Biochemist: The target is a DUF3718 domain-containing protein from Alteromonadaceae, possibly just one domain of it: QDYYSGISCGGNSLIRTAMLNDAVETGTLMVKKMPKSDLSSPEQDGKTVVAWASENGLTNSPIVAVLNDRI

The starting minibinder is: NPITLEEAQKALKDFAKNLLKGEAVQEKAKLMSEKKIKEMEDKIKEAVDFGIDIMKEVAKEAKEKGESKAEASKKLRRILAFFQMILVNIAFNQ

Predicted starting complex, target first:
């Protein structure tokens, strides 16, 4: 649980990092393992991962589809 | 050659061990407090544990869907590469 929020890569959360690297299998499974509250909560920059994905042109990512289905 | 679940998990664990005892990390650690070293080691362990769990889920889904060993292996290698990248980032971008 804590490692979901305490681990980052270049300032990006694990889920954002998966989206940026098109790591669909990894990102999908991380979304399934994380608590819904973490997936829907603002991250370090005050944005939810879904909001951040929209602002960064990643709304078509399969990981976003899984996020929307889970939240 | 397809990689198995056990081989992928071992590769990630071995990578973490080799990273931590490698010269680059050891030289950086000389400049770090004991608290910061412990935090780095804890984050690496947590990332390894998470990667191991993700690998288990991929293998489980592959078995349920009847995927070939080659298909499952490709997914395991991508997961391995992703977590290896995370571990390097933990060690060097504190």
């Amino acid at each position: 649980q804590d490692y979901y929020s305490g681990i980052s890569c270049g300032g990006n959360s694990l889920i954002r990092t998966a989206m940026l690297n098109d790591a669909v299998e990894t990102g999908t499974l991380m979304v399934k393992k994380m608590p819904k509250s973490d997936l829907s909560s603002p991250e370090q920059d005050g944005k939810t991962v879904v909001a951040w994905a929209s602002e960064n042109g990643l709304t078509n990512s399969p990981i976003v589809a899984v996020l929307n289905d889970r939240i | 050659n397809p990689i198995t679940l056990e081989e992928a998990q071992k590769a990630l664990k071995d990578f973490a061990k080799n990273l931590l005892k490698g010269e680059a990390v050891q030289e950086k650690a000389k400049l770090m407090s004991e608290k910061k070293i412990k935090e780095m080691e804890d984050k690496i362990k947590e990332a390894v544990d998470f990667g191991i769990d993700i690998m288990k889920e991929v293998a489980k889904e592959a078995k349920e869907k009847g995927e070939s060993k080659a298909e499952a292996s490709k997914k395991l290698r991508r997961i391995l590469a992703f977590f290896q990248m995370i571990l390097v980032n933990i060690a060097f971008n504190q």

Structural biologist: All structures here are computed, so every effect on binding is a prediction rather than a measurement.

Biochemist: Where does glycine in place of the binder's Val58 fall: stronger binder, weaker binder, or no change?

Structural biologist: A much stronger binder, by prediction. Val58, in helix 3, rests against target Leu29, which glycine only grazes. Meanwhile, binder Ile79 gains contact with Leu29, and binder Ala47 with target Ile7. Removing bulk may let the helices settle closer. This design becomes the parent for further mutations.

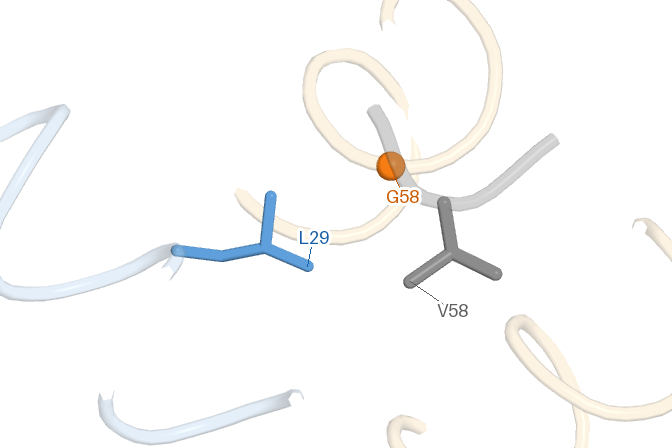
Glycine (orange) in place of Val58 (gray), with target Leu29 (blue). Throughout, dashed lines are the polar contacts of just the one model drawn; the text follows the consensus of the predictions, so the two can differ.

Biochemist: Do tyrosines in place of Asp53 and Glu61 make the association less stable?

Structural biologist: Yes, it is predicted to be far less stable. In helix 3, Tyr53 makes fuller contact with target Lys33, but Tyr61 gives up the salt bridge to target Lys32. Losing acids beside these lysines plausibly hurts, though neither mutation is isolated.

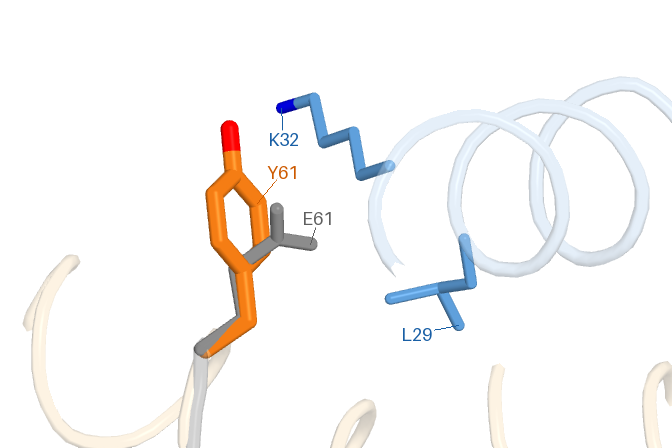
Tyrosine in place of Glu61, with target Leu29 and Lys32.

Biochemist: What happens to binding with aspartate in place of Glu57 and valine in place of Ile86?

Structural biologist: It is expected to rise. Glu57 lies against target Leu29, whereas the shorter aspartate forms a salt bridge with target Lys33. In helix 4, Val86 keeps target Leu14 but lets go of Cys9. Either mutation could be responsible, and both carry forward.

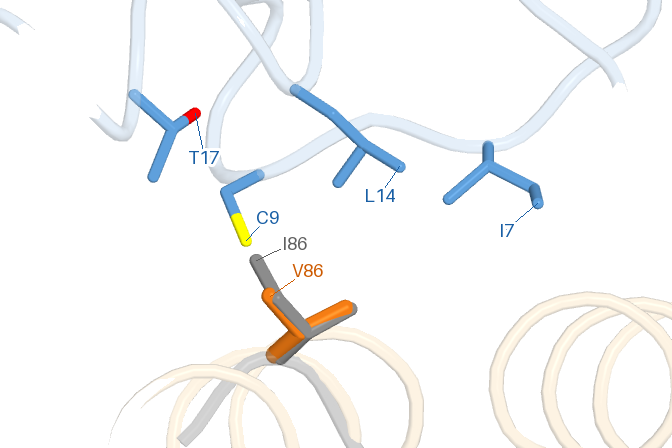
Valine in place of Ile86, with target Cys9 and Leu14.

Biochemist: Do glutamate in place of Asp53 and leucine in place of Ile90 compromise binding?

Structural biologist: No, predicted binding roughly matches the parent's. Glu53 meets target Lys33 more fully, while Leu90 skims target Ile7 and Ser8, much as isoleucine skims Ser8. These conservative mutations seem tolerated, but neither is kept.

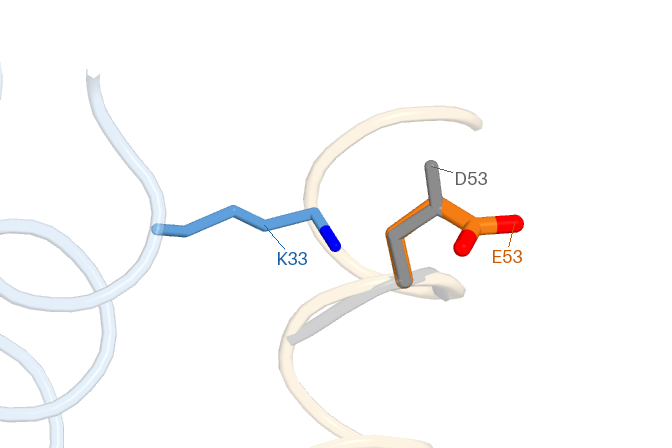
Glutamate in place of Asp53, with target Lys33.

Biochemist: Take glutamine in place of Glu7 and methionine in place of Glu46. Stronger, weaker, or unchanged?

Structural biologist: Stronger, as modelled. Glu46, in helix 3, contacts target Ile7; methionine also reaches Tyr3 and Gly6, and binder Phe50 gains target Met34. A flexible, nonpolar chain seems to suit this patch. Position 7, in helix 1, makes no lasting target contact either way, so Met46 is the likelier contributor. Both join the parent.

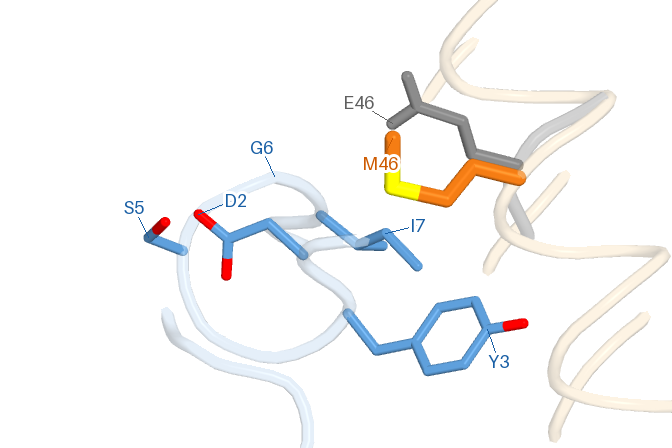
Methionine in place of Glu46, with target Tyr3, Gly6 and Ile7.

Biochemist: Does histidine in place of Met46 destabilize the association?

Structural biologist: Yes, the computed association is less stable. Histidine retains target Ile7 but loses Tyr3 and Gly6. Binder Asp49 picks up Tyr3, while binder Phe50 loses target Lys33. A rigid, polar ring probably follows this surface less well, so Met46 stays.

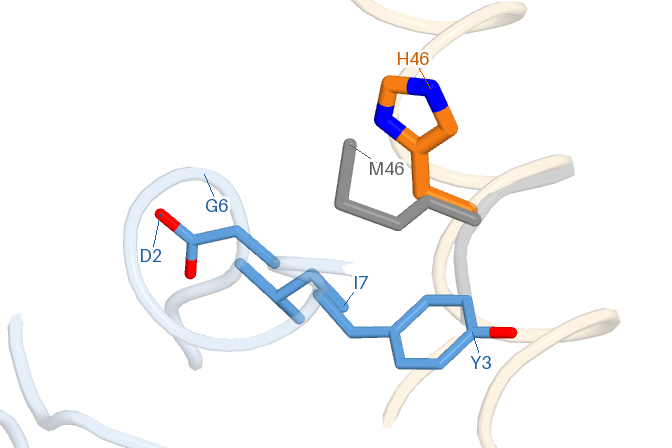
Histidine in place of Met46, with target Tyr3, Gly6 and Ile7.

Biochemist: How does binding respond to lysine in place of Leu31 and proline in place of Asn89?

Structural biologist: It is predicted to fall. The contacts don't explain why: position 31 has no steady target partner before or after, and position 89 still meets target Cys9. Proline might distort helix 4, or lysine might unsettle the fold around helix 2.

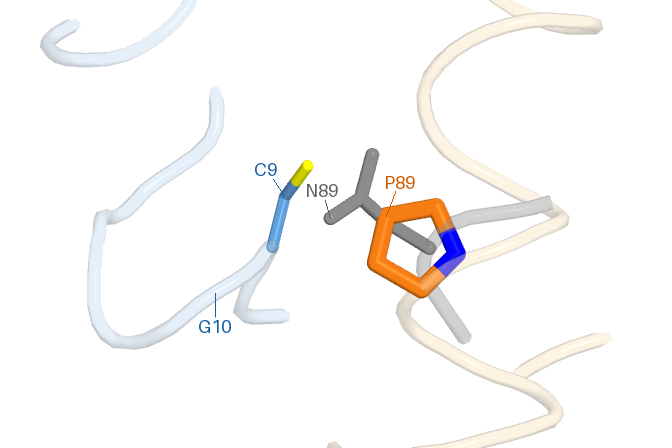
Proline in place of Asn89, with target Cys9 and Gly10.

Biochemist: Do asparagine in place of Met46 and arginine in place of Lys75 compromise binding relative to the parent?

Structural biologist: Yes, severely, in the prediction. Asn46 keeps target Tyr3 and Ile7 but loses Gly6, and binder Phe50 loses target Met34. In helix 4, Lys75 leans on target Glu25, which arginine hardly reaches despite having the same charge. Both sites may contribute.

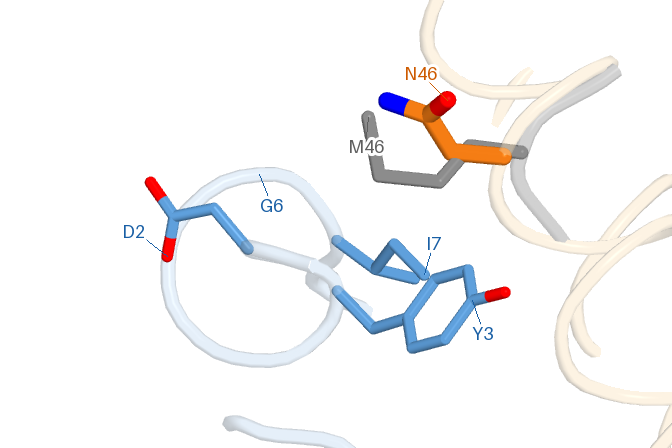
Asparagine in place of Met46, with target Tyr3, Gly6 and Ile7.

Biochemist: Is the binder stronger, weaker, or unchanged with asparagine in place of Gln94?

Structural biologist: Essentially no change is expected. Neither amide at this terminal loop position engages the target consistently. The parent keeps Gln94.

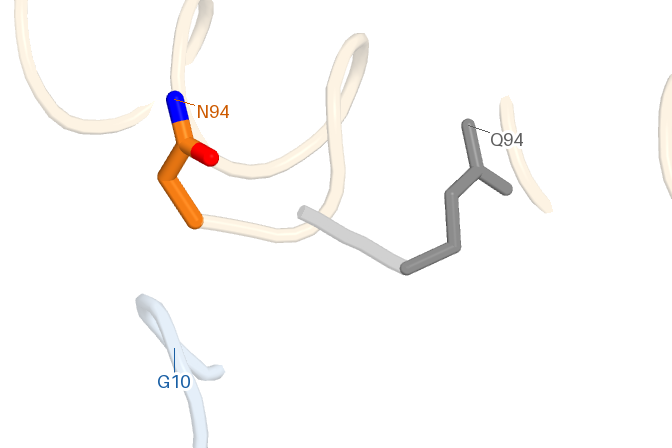
Asparagine in place of Gln94, with target Gly10 and the parent overlaid on the new pose.

Biochemist: Does histidine in place of Asn89 make the association less stable?

Structural biologist: No, modelled stability is about the same. Both side chains sit against target Cys9, so the ring appears to fit without adding anything. Asn89 stays.

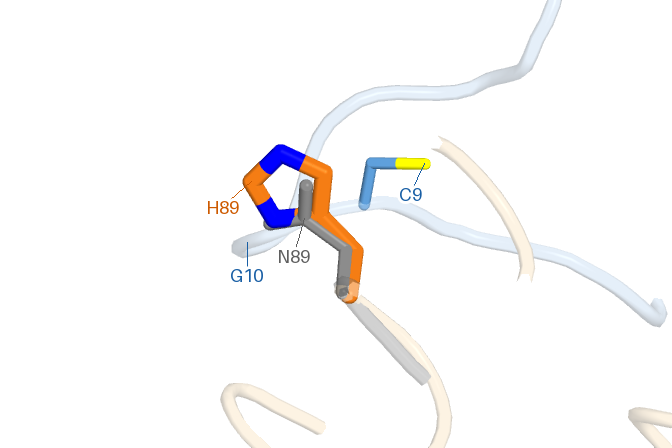
Histidine in place of Asn89, with target Cys9 and Gly10.

Biochemist: What happens with serine in place of Ile54 and tryptophan in place of Phe82?

Structural biologist: Predicted binding drops sharply. In the parent, Ile54 in helix 3 contacts target Leu29, Met30 and Lys33, while Phe82 in helix 4 nestles among target Thr17, Ala18, Ala23, Thr26 and Met30. The new design cannot be placed reliably, so its contacts are unknown. Serine may remove needed nonpolar surface, tryptophan may crowd its site, or both.

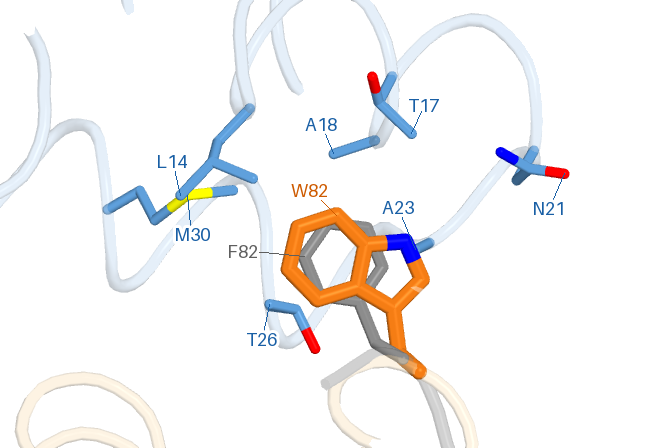
Tryptophan in place of Phe82, with target Thr17, Ala18, Ala23, Thr26 and Met30.

Biochemist: Is binding compromised by alanine in place of Met46 and phenylalanine in place of Asp57?

Structural biologist: Yes, it is expected to weaken. Ala46 loses target Gly6, and Phe57 trades the salt bridge with target Lys33 for contact with Leu29 and Lys32. Binder Phe50 also loses target Lys33 and Met34, while binder Lys65 approaches the like-charged target Lys32. Both fit and charge pairing may suffer.

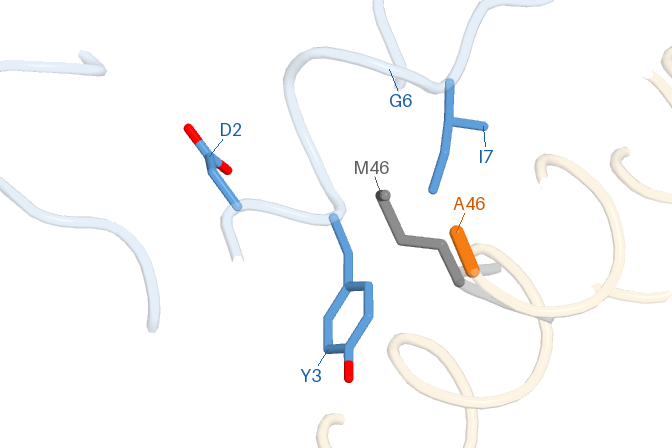
Alanine in place of Met46, with target Tyr3, Gly6 and Ile7.

Biochemist: How would you sort histidine in place of Phe50 with serine in place of Gly58: stronger, weaker, or unchanged?

Structural biologist: Much weaker, by prediction. From helix 3, Phe50 spans target Tyr3, Leu14, Met30, Lys33 and Met34; the smaller, more polar histidine retains only Tyr3 and Met30. Ser58 grazes target Leu29 as glycine does, but binder Ile79 loses that leucine, perhaps because a side chain at 58 again holds the surfaces apart.

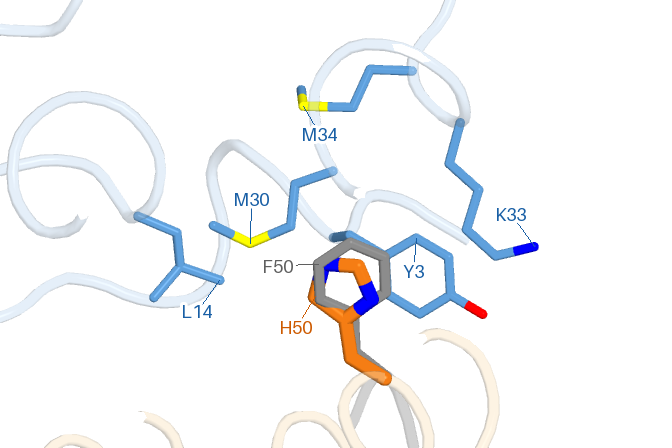
Histidine in place of Phe50, with target Tyr3, Leu14, Met30, Lys33 and Met34.

Biochemist: Do histidine in place of Lys43 and glutamine in place of Phe83 destabilize the complex?

Structural biologist: Yes, greatly, as computed. Their own contacts explain little: before and after, position 43 only brushes target Gly6, and position 83 target Thr26 and Met30. However, binder Phe50 loses target Met34, and binder Ile54 loses target Lys33. Phe83 might brace the binding helices from within.

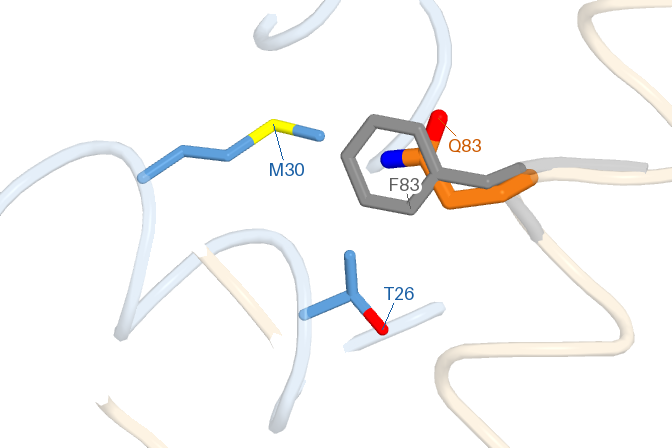
Glutamine in place of Phe83, with target Thr26 and Met30.

Biochemist: What happens to binding with glutamines in place of Ala47 and Arg78?

Structural biologist: It is expected to go down. In helix 3, Gln47 keeps target Ile7 and adds a hydrogen bond to the backbone of target Tyr3. But Gln78, in helix 4, forfeits the salt bridge to target Glu25, which now lies near the binder's negatively charged Glu61. Binder Met46 and Phe50 also lose contacts. Together, these costs seem to outweigh the gains.

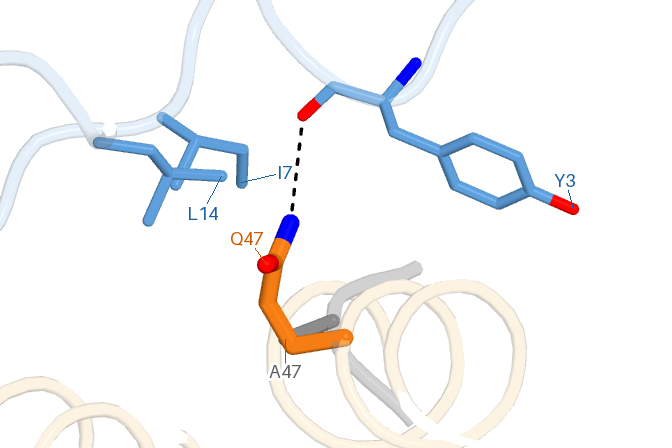
Glutamine in place of Ala47, with target Tyr3, Ile7 and Leu14.

Biochemist: Do methionine in place of Arg78 and glutamine in place of Val86 compromise binding?

Structural biologist: Yes, modelled binding is weaker. Met78 touches target Glu25 but cannot pair with its charge. Gln86 keeps target Leu14 and gains a hydrogen bond to the backbone of target Ile7, while binder Phe82 gains Leu14. The lost salt bridge, or a polar group beside leucine, may be the cost.

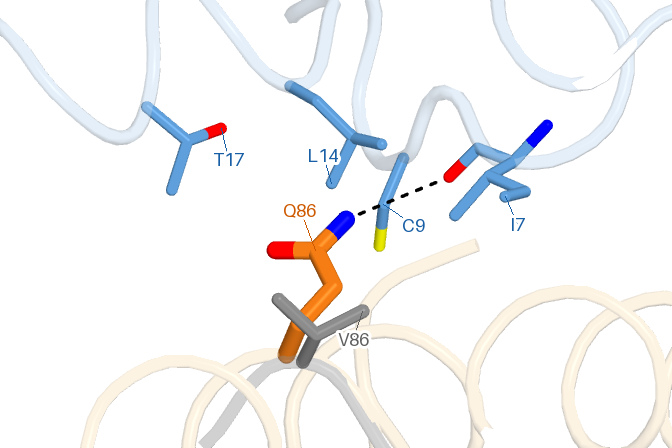
Glutamine in place of Val86, with target Ile7 and Leu14.

Biochemist: Which design comes out best overall?

Structural biologist: The one carrying Gln7, Met46, Asp57, Gly58 and Val86. Its interface is confidently modelled, and it is predicted to bind far better than the start: NPITLEQAQKALKDFAKNLLKGEAVQEKAKLMSEKKIKEMEDKIKMAVDFGIDIMKDGAKEAKEKGESKAEASKKLRRILAFFQMVLVNIAFNQ

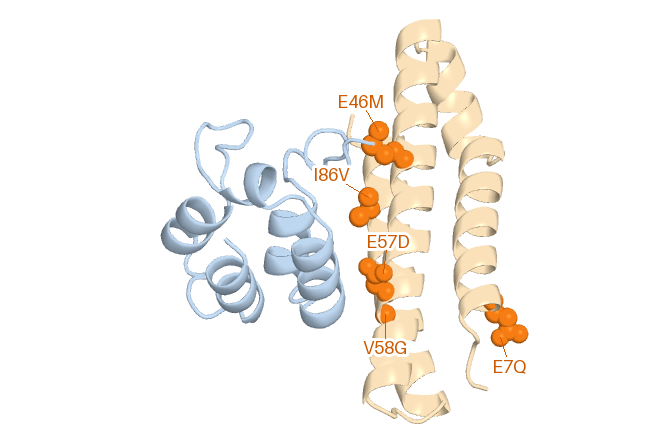
The final complex, with the target pale blue, the binder pale orange and the mutated side chains as orange spheres.

Biochemist: So what does this target want from a binder?

Structural biologist: The predictions favor a nonpolar face on binder helices 3 and 4: flexible Met46 against target Tyr3, Gly6 and Ile7; Phe50, Ile54 and Phe82 around target Met30; and Val86 against target Leu14. They favor minimal bulk at 58, where glycine gives the only gain traced to a single mutation. They also favor complementary charges, with binder Asp57, Glu61 and Arg78 pairing with target Lys33, Lys32 and Glu25, respectively.

They disfavor histidine at 46. Less certainly, because those mutations come in pairs, they disfavor short side chains there, broken salt bridges, polar residues at 50, 54 or 83, extra bulk at 82, and proline at 89.